Side-chain changes in a nanobody against a Nudix hydrolase domain-containing protein

Target, a Nudix hydrolase domain-containing protein from Rikenella microfusus: MSDITTMPFTYAIVHDGARCLIFKKKKHGHFFQRQAVNPKADLHGGGKYCFPGGSQTEANPIIGARREFREETGIVVPTDVIREWKFTEGDGTGCCFEIPADALTALHASVSRQLEMANSDDWTNEDCKVQDNELKNPELVPLANLPGDYFRADDKDTGWFHSFVTRLKAELEK

Starting nanobody, numbered sequentially: DVQLQESGGGLVQAGGSLRLSCAASGSISRLNDLGWWRQAPGKEREFVARIFIDGYKKLADSVKGRFTISIDSAENTLALQMNRLKPEDTAVYYCFAFGINQYWGQGTQVTVSS

This is the structural model for those sequences.
Amino acid sequence: MSDITTMPFTYAIVHDGARCLIFKKKKHGHFFQRQAVNPKADLHGGGKYCFPGGSQTEANPIIGARREFREETGIVVPTDVIREWKFTEGDGTGCCFEIPADALTALHASVSRQLEMANSDDWTNEDCKVQDNELKNPELVPLANLPGDYFRADDKDTGWFHSFVTRLKAELEK
Amino acid sequence: DVQLQESGGGLVQAGGSLRLSCAASGSISRLNDLGWWRQAPGKEREFVARIFIDGYKKLADSVKGRFTISIDSAENTLALQMNRLKPEDTAVYYCFAFGINQYWGQGTQVTVSS
Repeated sequence: MSDITTMPFTYAIVHDGARCLIFKKKKHGHFFQRQAVNPKADLHGGGKYCFPGGSQTEANPIIGARREFREETGIVVPTDVIREWKFTEGDGTGCCFEIPADALTALHASVSRQLEMANSDDWTNEDCKVQDNELKNPELVPLANLPGDYFRADDKDTGWFHSFVTRLKAELEK
Repeated sequence: DVQLQESGGGLVQAGGSLRLSCAASGSISRLNDLGWWRQAPGKEREFVARIFIDGYKKLADSVKGRFTISIDSAENTLALQMNRLKPEDTAVYYCFAFGINQYWGQGTQVTVSS
């Protein structure tokens, strides 16, 4: 009687082959499914850089990553994906979606507006599409600068992301 | 550009049903969500329902259980089925679409008489 079954996790990594969309994790969440939650409860990885993600409830981690991205940003990952990769590290899967550069720029703008609304005092605003308010500070970062100081290999909360980005960059250089 | 054309509005007795349609055309490949807002005379525009392109749906509390939102992808048509209509549902109903920009239809009048 020793092992607890672990839930797999899935993450959405959206990029254009040159730049990657990253976020910071909030220290505390405000709501889930537009219902208030304990605002003092810590979020795992709070204050650190991250990708949208969570428990993988679907058989296909790509479907889960797309769902987590929409729940946390209010925006659906574009369907005109140039290339996709999945990278598994322990219980986590990084799902990488390459989209056109203009689509990534537009995505960052849309996500920024949504997270600004979600992180304001009026989180019940119906223009806000965010359902799970865990993220802030969306940023387009050159892949050349990653993992850099954003994701450290030896960090328990971001080590997965270090691996995913390193492997993504290796695939893009082929 | 996205063009939106509503249809299906009209006059109906309380307790009746109407089905609104919104045909979407143009550059629709990058849409994120589509939906309906409404505006009664002298009131601010009010959210009714939205559907994300991944199929997830959100309805306003005031219409849950009475209204259903759907997309016919073969026709690129958004639909709002409105059942058990009440006089307070009287409004101009606007189709909207969100993608790179926000797009709105010109509206269709729904009038629910006592």

All structures and binding outcomes here were predicted, and none came from experiment.

1. The tyrosine 56 to asparagine variant showed a large loss in predicted affinity against the starting baseline. In CDR2, Tyr56 had lain against the target's Arg70 and Gln131 and hydrogen-bonded to the latter. The variant could not be placed reliably, perhaps because a short amide cannot replace the ring's reach and surface.

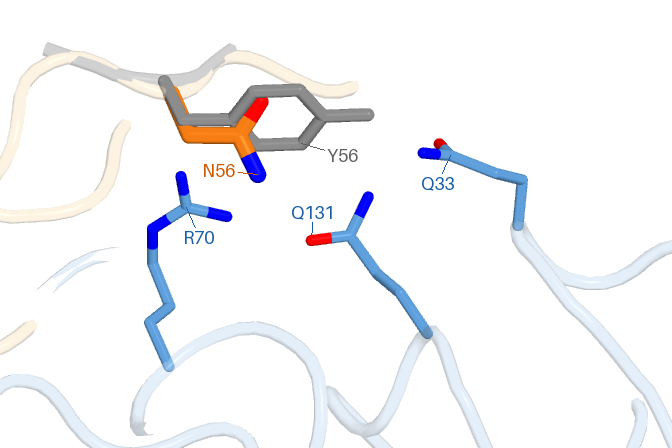
Tyrosine 56 (gray) to asparagine (orange), overlaid on the earlier pose, with target Gln33, Arg70 and Gln131 in blue. Dashes in these pictures mark polar contacts in a single prediction; a bond that most other predictions lack is treated as absent in the text.

2. Introduced together, arginine 30 to lysine and lysine 58 to arginine greatly impaired predicted binding. Arg30 in CDR1 had formed a salt bridge with target Asp80, while Lys58 in CDR2 sat near the like-charged target Arg34. Both charges were conserved, yet no dependable pose emerged, and neither change could be blamed separately.

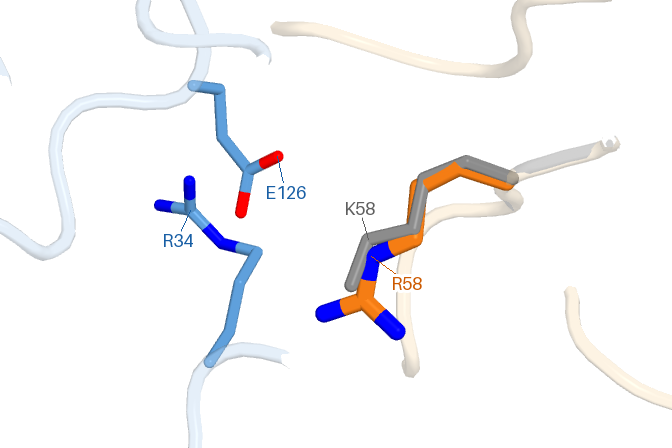
Lysine 58 to arginine, overlaid on the earlier pose, with target Arg34 and Glu126.

3. Tyrosine 56 was changed to phenylalanine, and the computed outcome was a steep decline in binding. The ring that had met target Arg70 and Gln131 remained, but the binder's placement became uncertain. The hydroxyl therefore seemed to matter, though not necessarily through its bond to Gln131 alone.

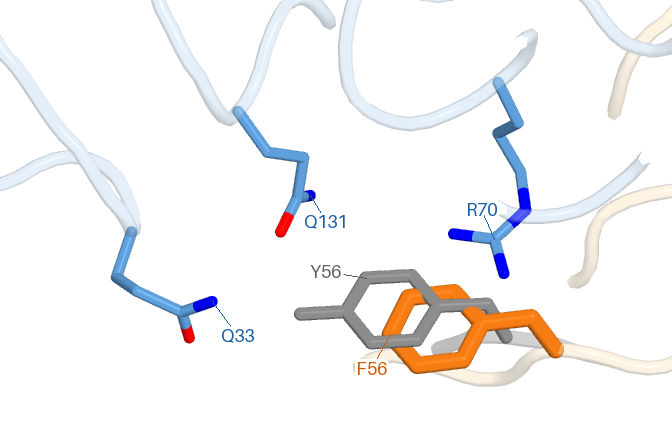
Tyrosine 56 to phenylalanine, with target Gln33, Arg70 and Gln131.

4. With arginine 30 to serine and lysine 58 to asparagine, the modelled hold on the target tightened, and this design became the baseline. Ser30 gave up the salt bridge to target Asp80 and found no lasting partner, while Asn58 only grazed target Gln131. Removing a positive charge near target Arg34 may have outweighed the lost bridge, but this design alone could not separate the changes.

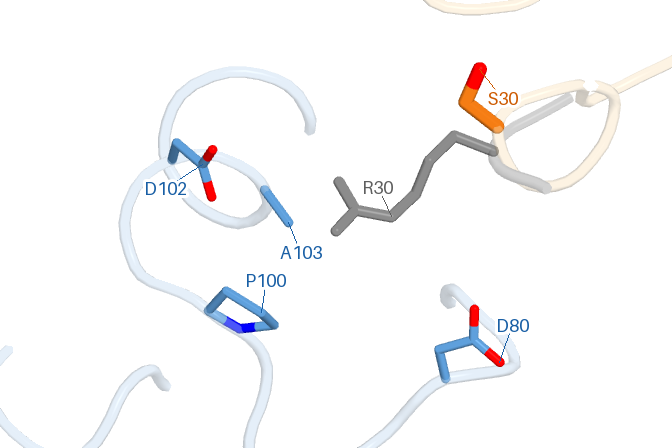
Arginine 30 to serine, with target Asp80, Asp102 and Ala103.

5. According to the prediction, the aspartate 33 to tryptophan variant bound far worse than the baseline. Asp33 in CDR1 had rested against target Lys129 and formed a salt bridge with it. A bulky, neutral indole cannot pair with that charge, and no convincing complex was found.

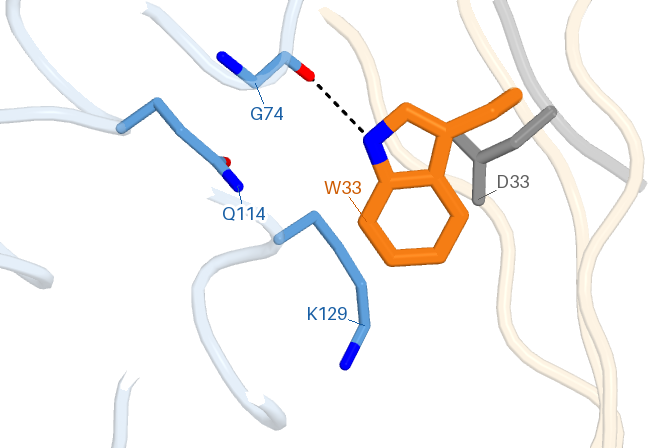
Aspartate 33 to tryptophan, with target Gly74, Gln114 and Lys129.

6. The serine 30 to arginine variant gained predicted affinity and became the baseline. Where serine had been idle, arginine formed salt bridges with target Asp80 and Asp102 and leaned on Ala103. This design differed from the start only by Asn58, which isolated that change as beneficial, plausibly through relief of charge repulsion.

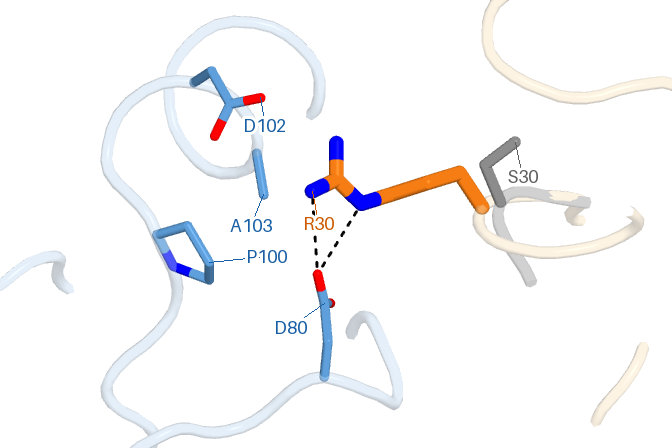
Serine 30 to arginine, with target Asp80, Asp102 and Ala103.

7. When introduced into the baseline, phenylalanine 52 to tyrosine severely impaired modelled binding. Phe52 in CDR2 had nestled against target Arg70, Val76 and Lys129. Tyrosine kept Arg70 and Val76 but lost Lys129, which the binder's Phe98 now touched. The added hydroxyl may have suited this snug site poorly.

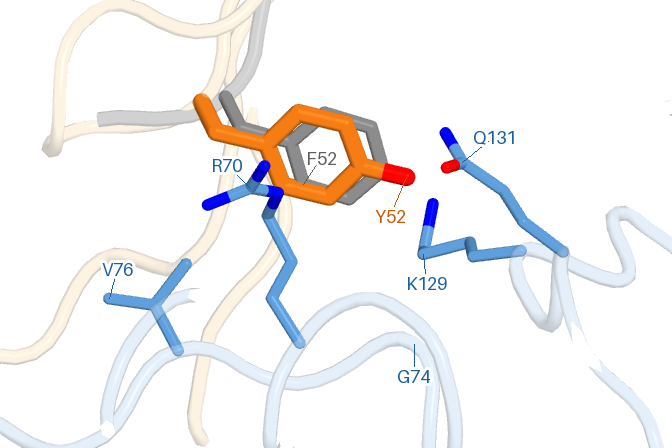
Phenylalanine 52 to tyrosine, with target Arg70, Val76 and Lys129.

8. Arginine 30 and aspartate 33 were both changed to serine, and predicted binding declined sharply. The side chains that had bridged to target Asp80, Asp102 and Lys129 were gone, and no reliable pose remained. Design 4 had tolerated Ser30 and differed only at position 33, which pointed to the loss of Asp33 as the main cause.

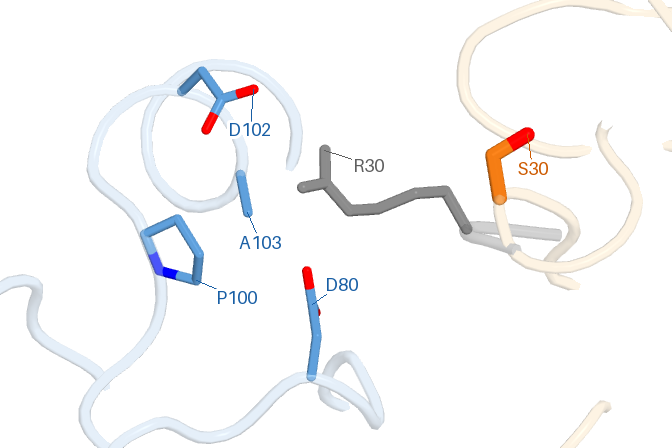
Arginine 30 to serine, overlaid on the earlier pose, with target Asp80, Asp102 and Ala103.

9. With phenylalanine 52 to tryptophan, the binder's computed hold loosened. The indole kept the contacts with target Arg70, Val76 and Lys129 and added a hydrogen bond to the Gly74 backbone, while the binder's Phe98 reached Lys129. However, Arg30 parted from target Asp102 and Ala103, and Tyr56 lost its hydrogen bond to target Gln131. Fitting the larger ring apparently carried a cost elsewhere.

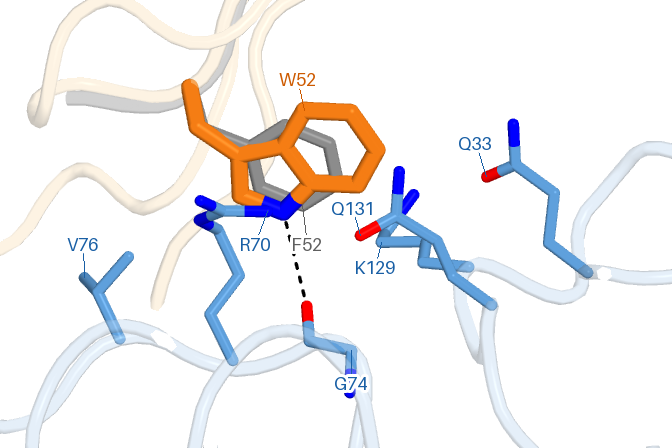
Phenylalanine 52 to tryptophan, with target Arg70, Gly74, Val76, Lys129 and Gln131.

10. The aspartate 33 to proline variant was predicted to bind far worse than the baseline. Proline removed the carboxylate that had paired with target Lys129 and may also have constrained the binder's backbone. The complex was too uncertain to distinguish these effects.

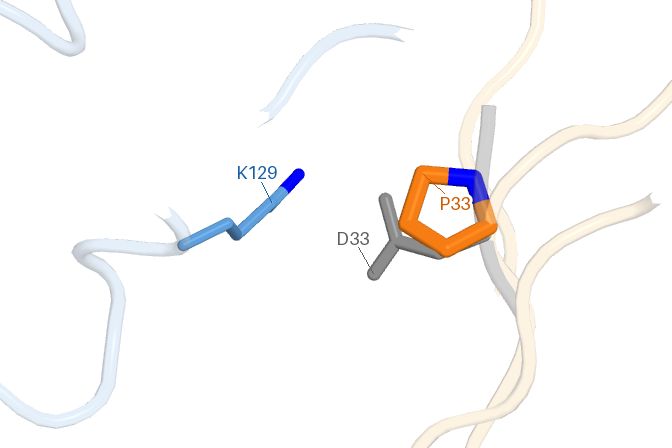
Aspartate 33 to proline, overlaid on the earlier pose, with target Lys129.

11. The arginine 30 to phenylalanine variant showed a gain in computed affinity and was carried forward as the baseline. The salt bridges to target Asp80 and Asp102 disappeared, and the ring settled against Ala103 and Ala106 on a target helix. The binder's Arg50 also gained a salt bridge to target Glu126. Covering small nonpolar side chains may have been worth more than the old ion pairs, which must compete with water.

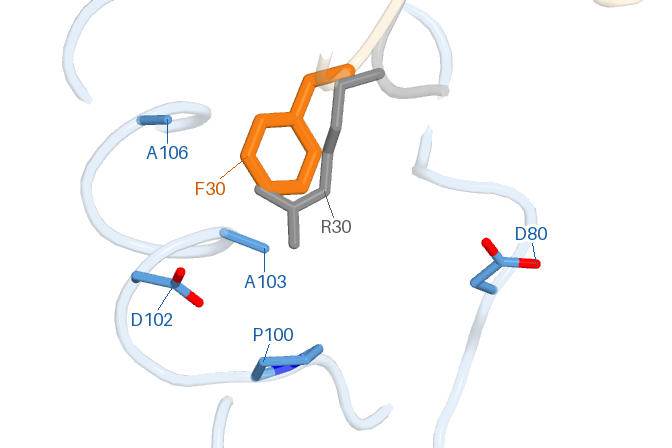
Arginine 30 to phenylalanine, with target Asp80, Asp102, Ala103 and Ala106.

12. Introducing phenylalanine 52 to asparagine greatly impaired predicted binding. A small polar amide replaced the ring that had lain against target Arg70, Val76 and Lys129, and the binder had no well-defined position. Valine and the hydrocarbon stems of arginine and lysine probably needed a broader nonpolar partner.

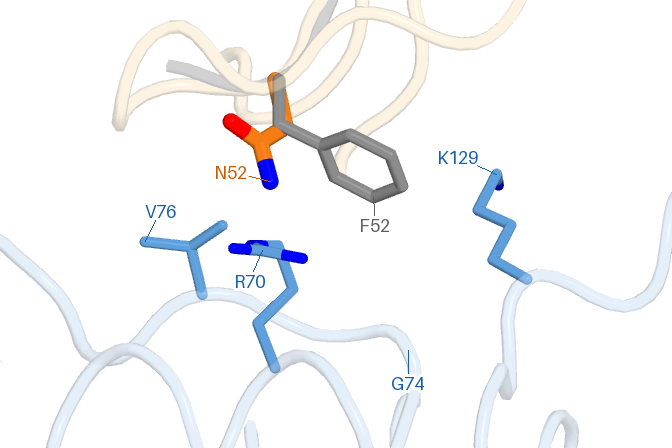
Phenylalanine 52 to asparagine, overlaid on the earlier pose, with target Arg70, Val76 and Lys129.

13. Aspartate 33 was changed to glutamine, and the result was a large decline in modelled binding. Glutamine can accept a hydrogen bond from lysine, but it is longer than aspartate and uncharged. No trustworthy pose resulted, suggesting that polarity alone could not replace the salt bridge to target Lys129.

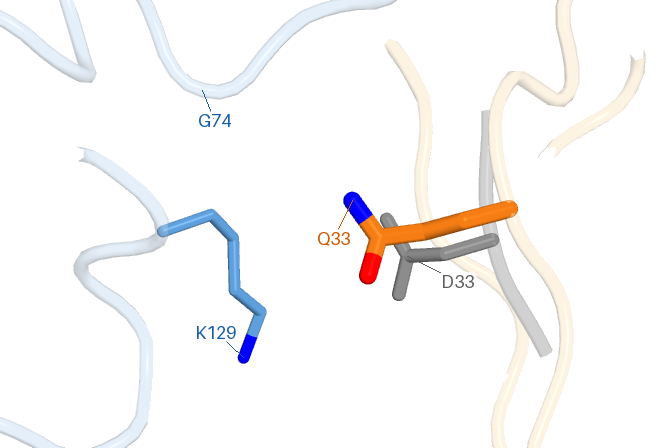
Aspartate 33 to glutamine, with target Gly74 and Lys129.

14. With phenylalanine 52 to tryptophan, now alongside Phe30, the predicted hold loosened. Trp52 again kept the old packing and bonded to the backbone of target Gly74. This time Phe30 lost target Ala103, and Arg50 lost its salt bridge to target Glu126. In both backgrounds, the extra hydrogen bond seemed not to repay the disturbance to other contacts.

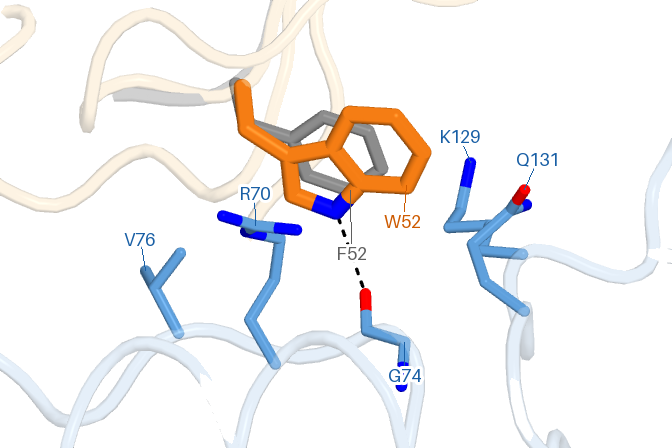
Phenylalanine 52 to tryptophan, with target Arg70, Gly74, Val76 and Lys129.

15. According to the prediction, the asparagine 32 to tryptophan variant bound worse than the baseline. Asn32 in CDR1 had hydrogen-bonded to the target backbone at Gly74 and Val76 and touched Ile75. Tryptophan lost those bonds and spread across target Ile75, Pro78, Ala106 and Leu107. The binder shifted, bringing Phe30 to target Pro78 and Asp80, but Asp33 no longer lay against target Lys129, and target Glu126 lost its packing with Trp37 and its salt bridge with Arg50. More nonpolar surface apparently did not make up for the original alignment.

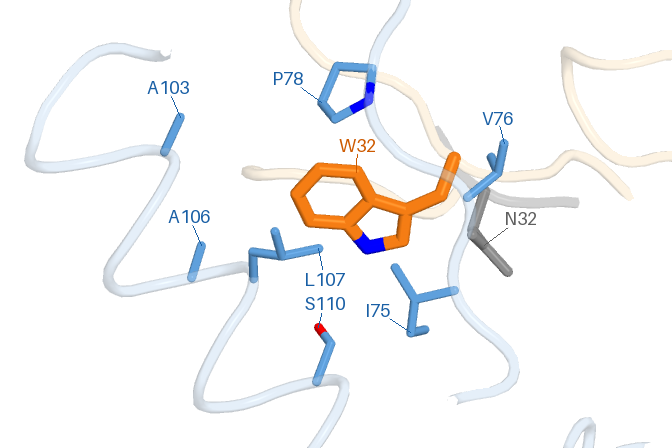
Asparagine 32 to tryptophan, with target Ile75, Val76, Pro78, Ala106 and Leu107.

16. The aspartate 33 to tyrosine variant showed a large loss in predicted affinity. Like every other replacement here, it removed the charge facing target Lys129 and left no credible pose. Since small and large substitutes fared alike, the missing carboxylate was the likeliest common cause.

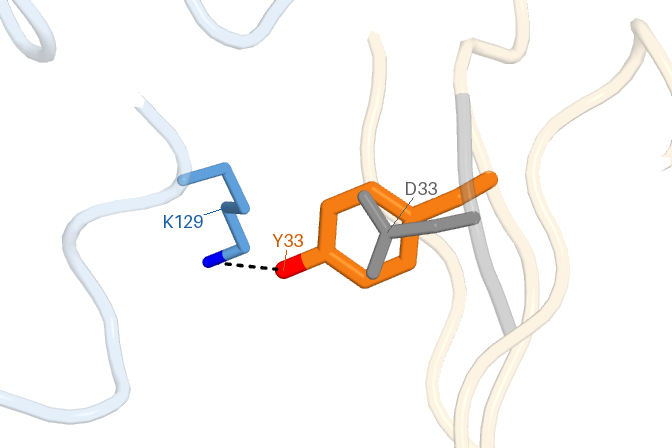
Aspartate 33 to tyrosine, with target Lys129.

The best overall was design 11, carrying arginine 30 to phenylalanine and lysine 58 to asparagine. Its interface was modelled with confidence, and it was predicted to bind far better than the start.

Final sequence: DVQLQESGGGLVQAGGSLRLSCAASGSISFLNDLGWWRQAPGKEREFVARIFIDGYKNLADSVKGRFTISIDSAENTLALQMNRLKPEDTAVYYCFAFGINQYWGQGTQVTVSS

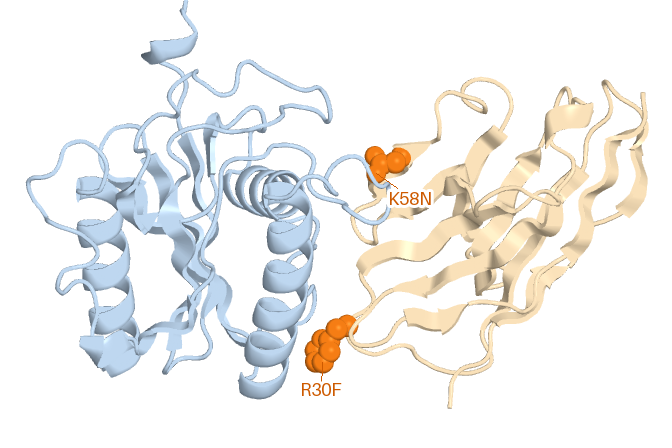
The final complex, with the target pale blue, the binder pale orange and the changed side chains, Phe30 and Asn58, as orange spheres.

The predictions favored a binder that kept its CDR1 and CDR2 core. That meant a short acid, Asp33, against target Lys129; a plain aromatic ring, Phe52, against target Arg70, Val76 and Lys129; a small amide, Asn32, bonded to the target's loop backbone; and Tyr56, hydroxyl included, beside target Arg70 and Gln131. Around this core they favored a nonpolar ring at position 30, over target Ala103 and Ala106, and neutral asparagine in place of lysine at position 58.

Other binder contacts were present but never varied: Trp37, Phe47 and Arg50 around target Glu126, Ile53 on target Val76, Asp54 paired with target Arg70, and Ile100 on target Ala106. The predictions argued against neutralizing position 33, trimming Tyr56, making position 52 larger or more polar, and trading the backbone hydrogen bonds of Asn32 for bulk.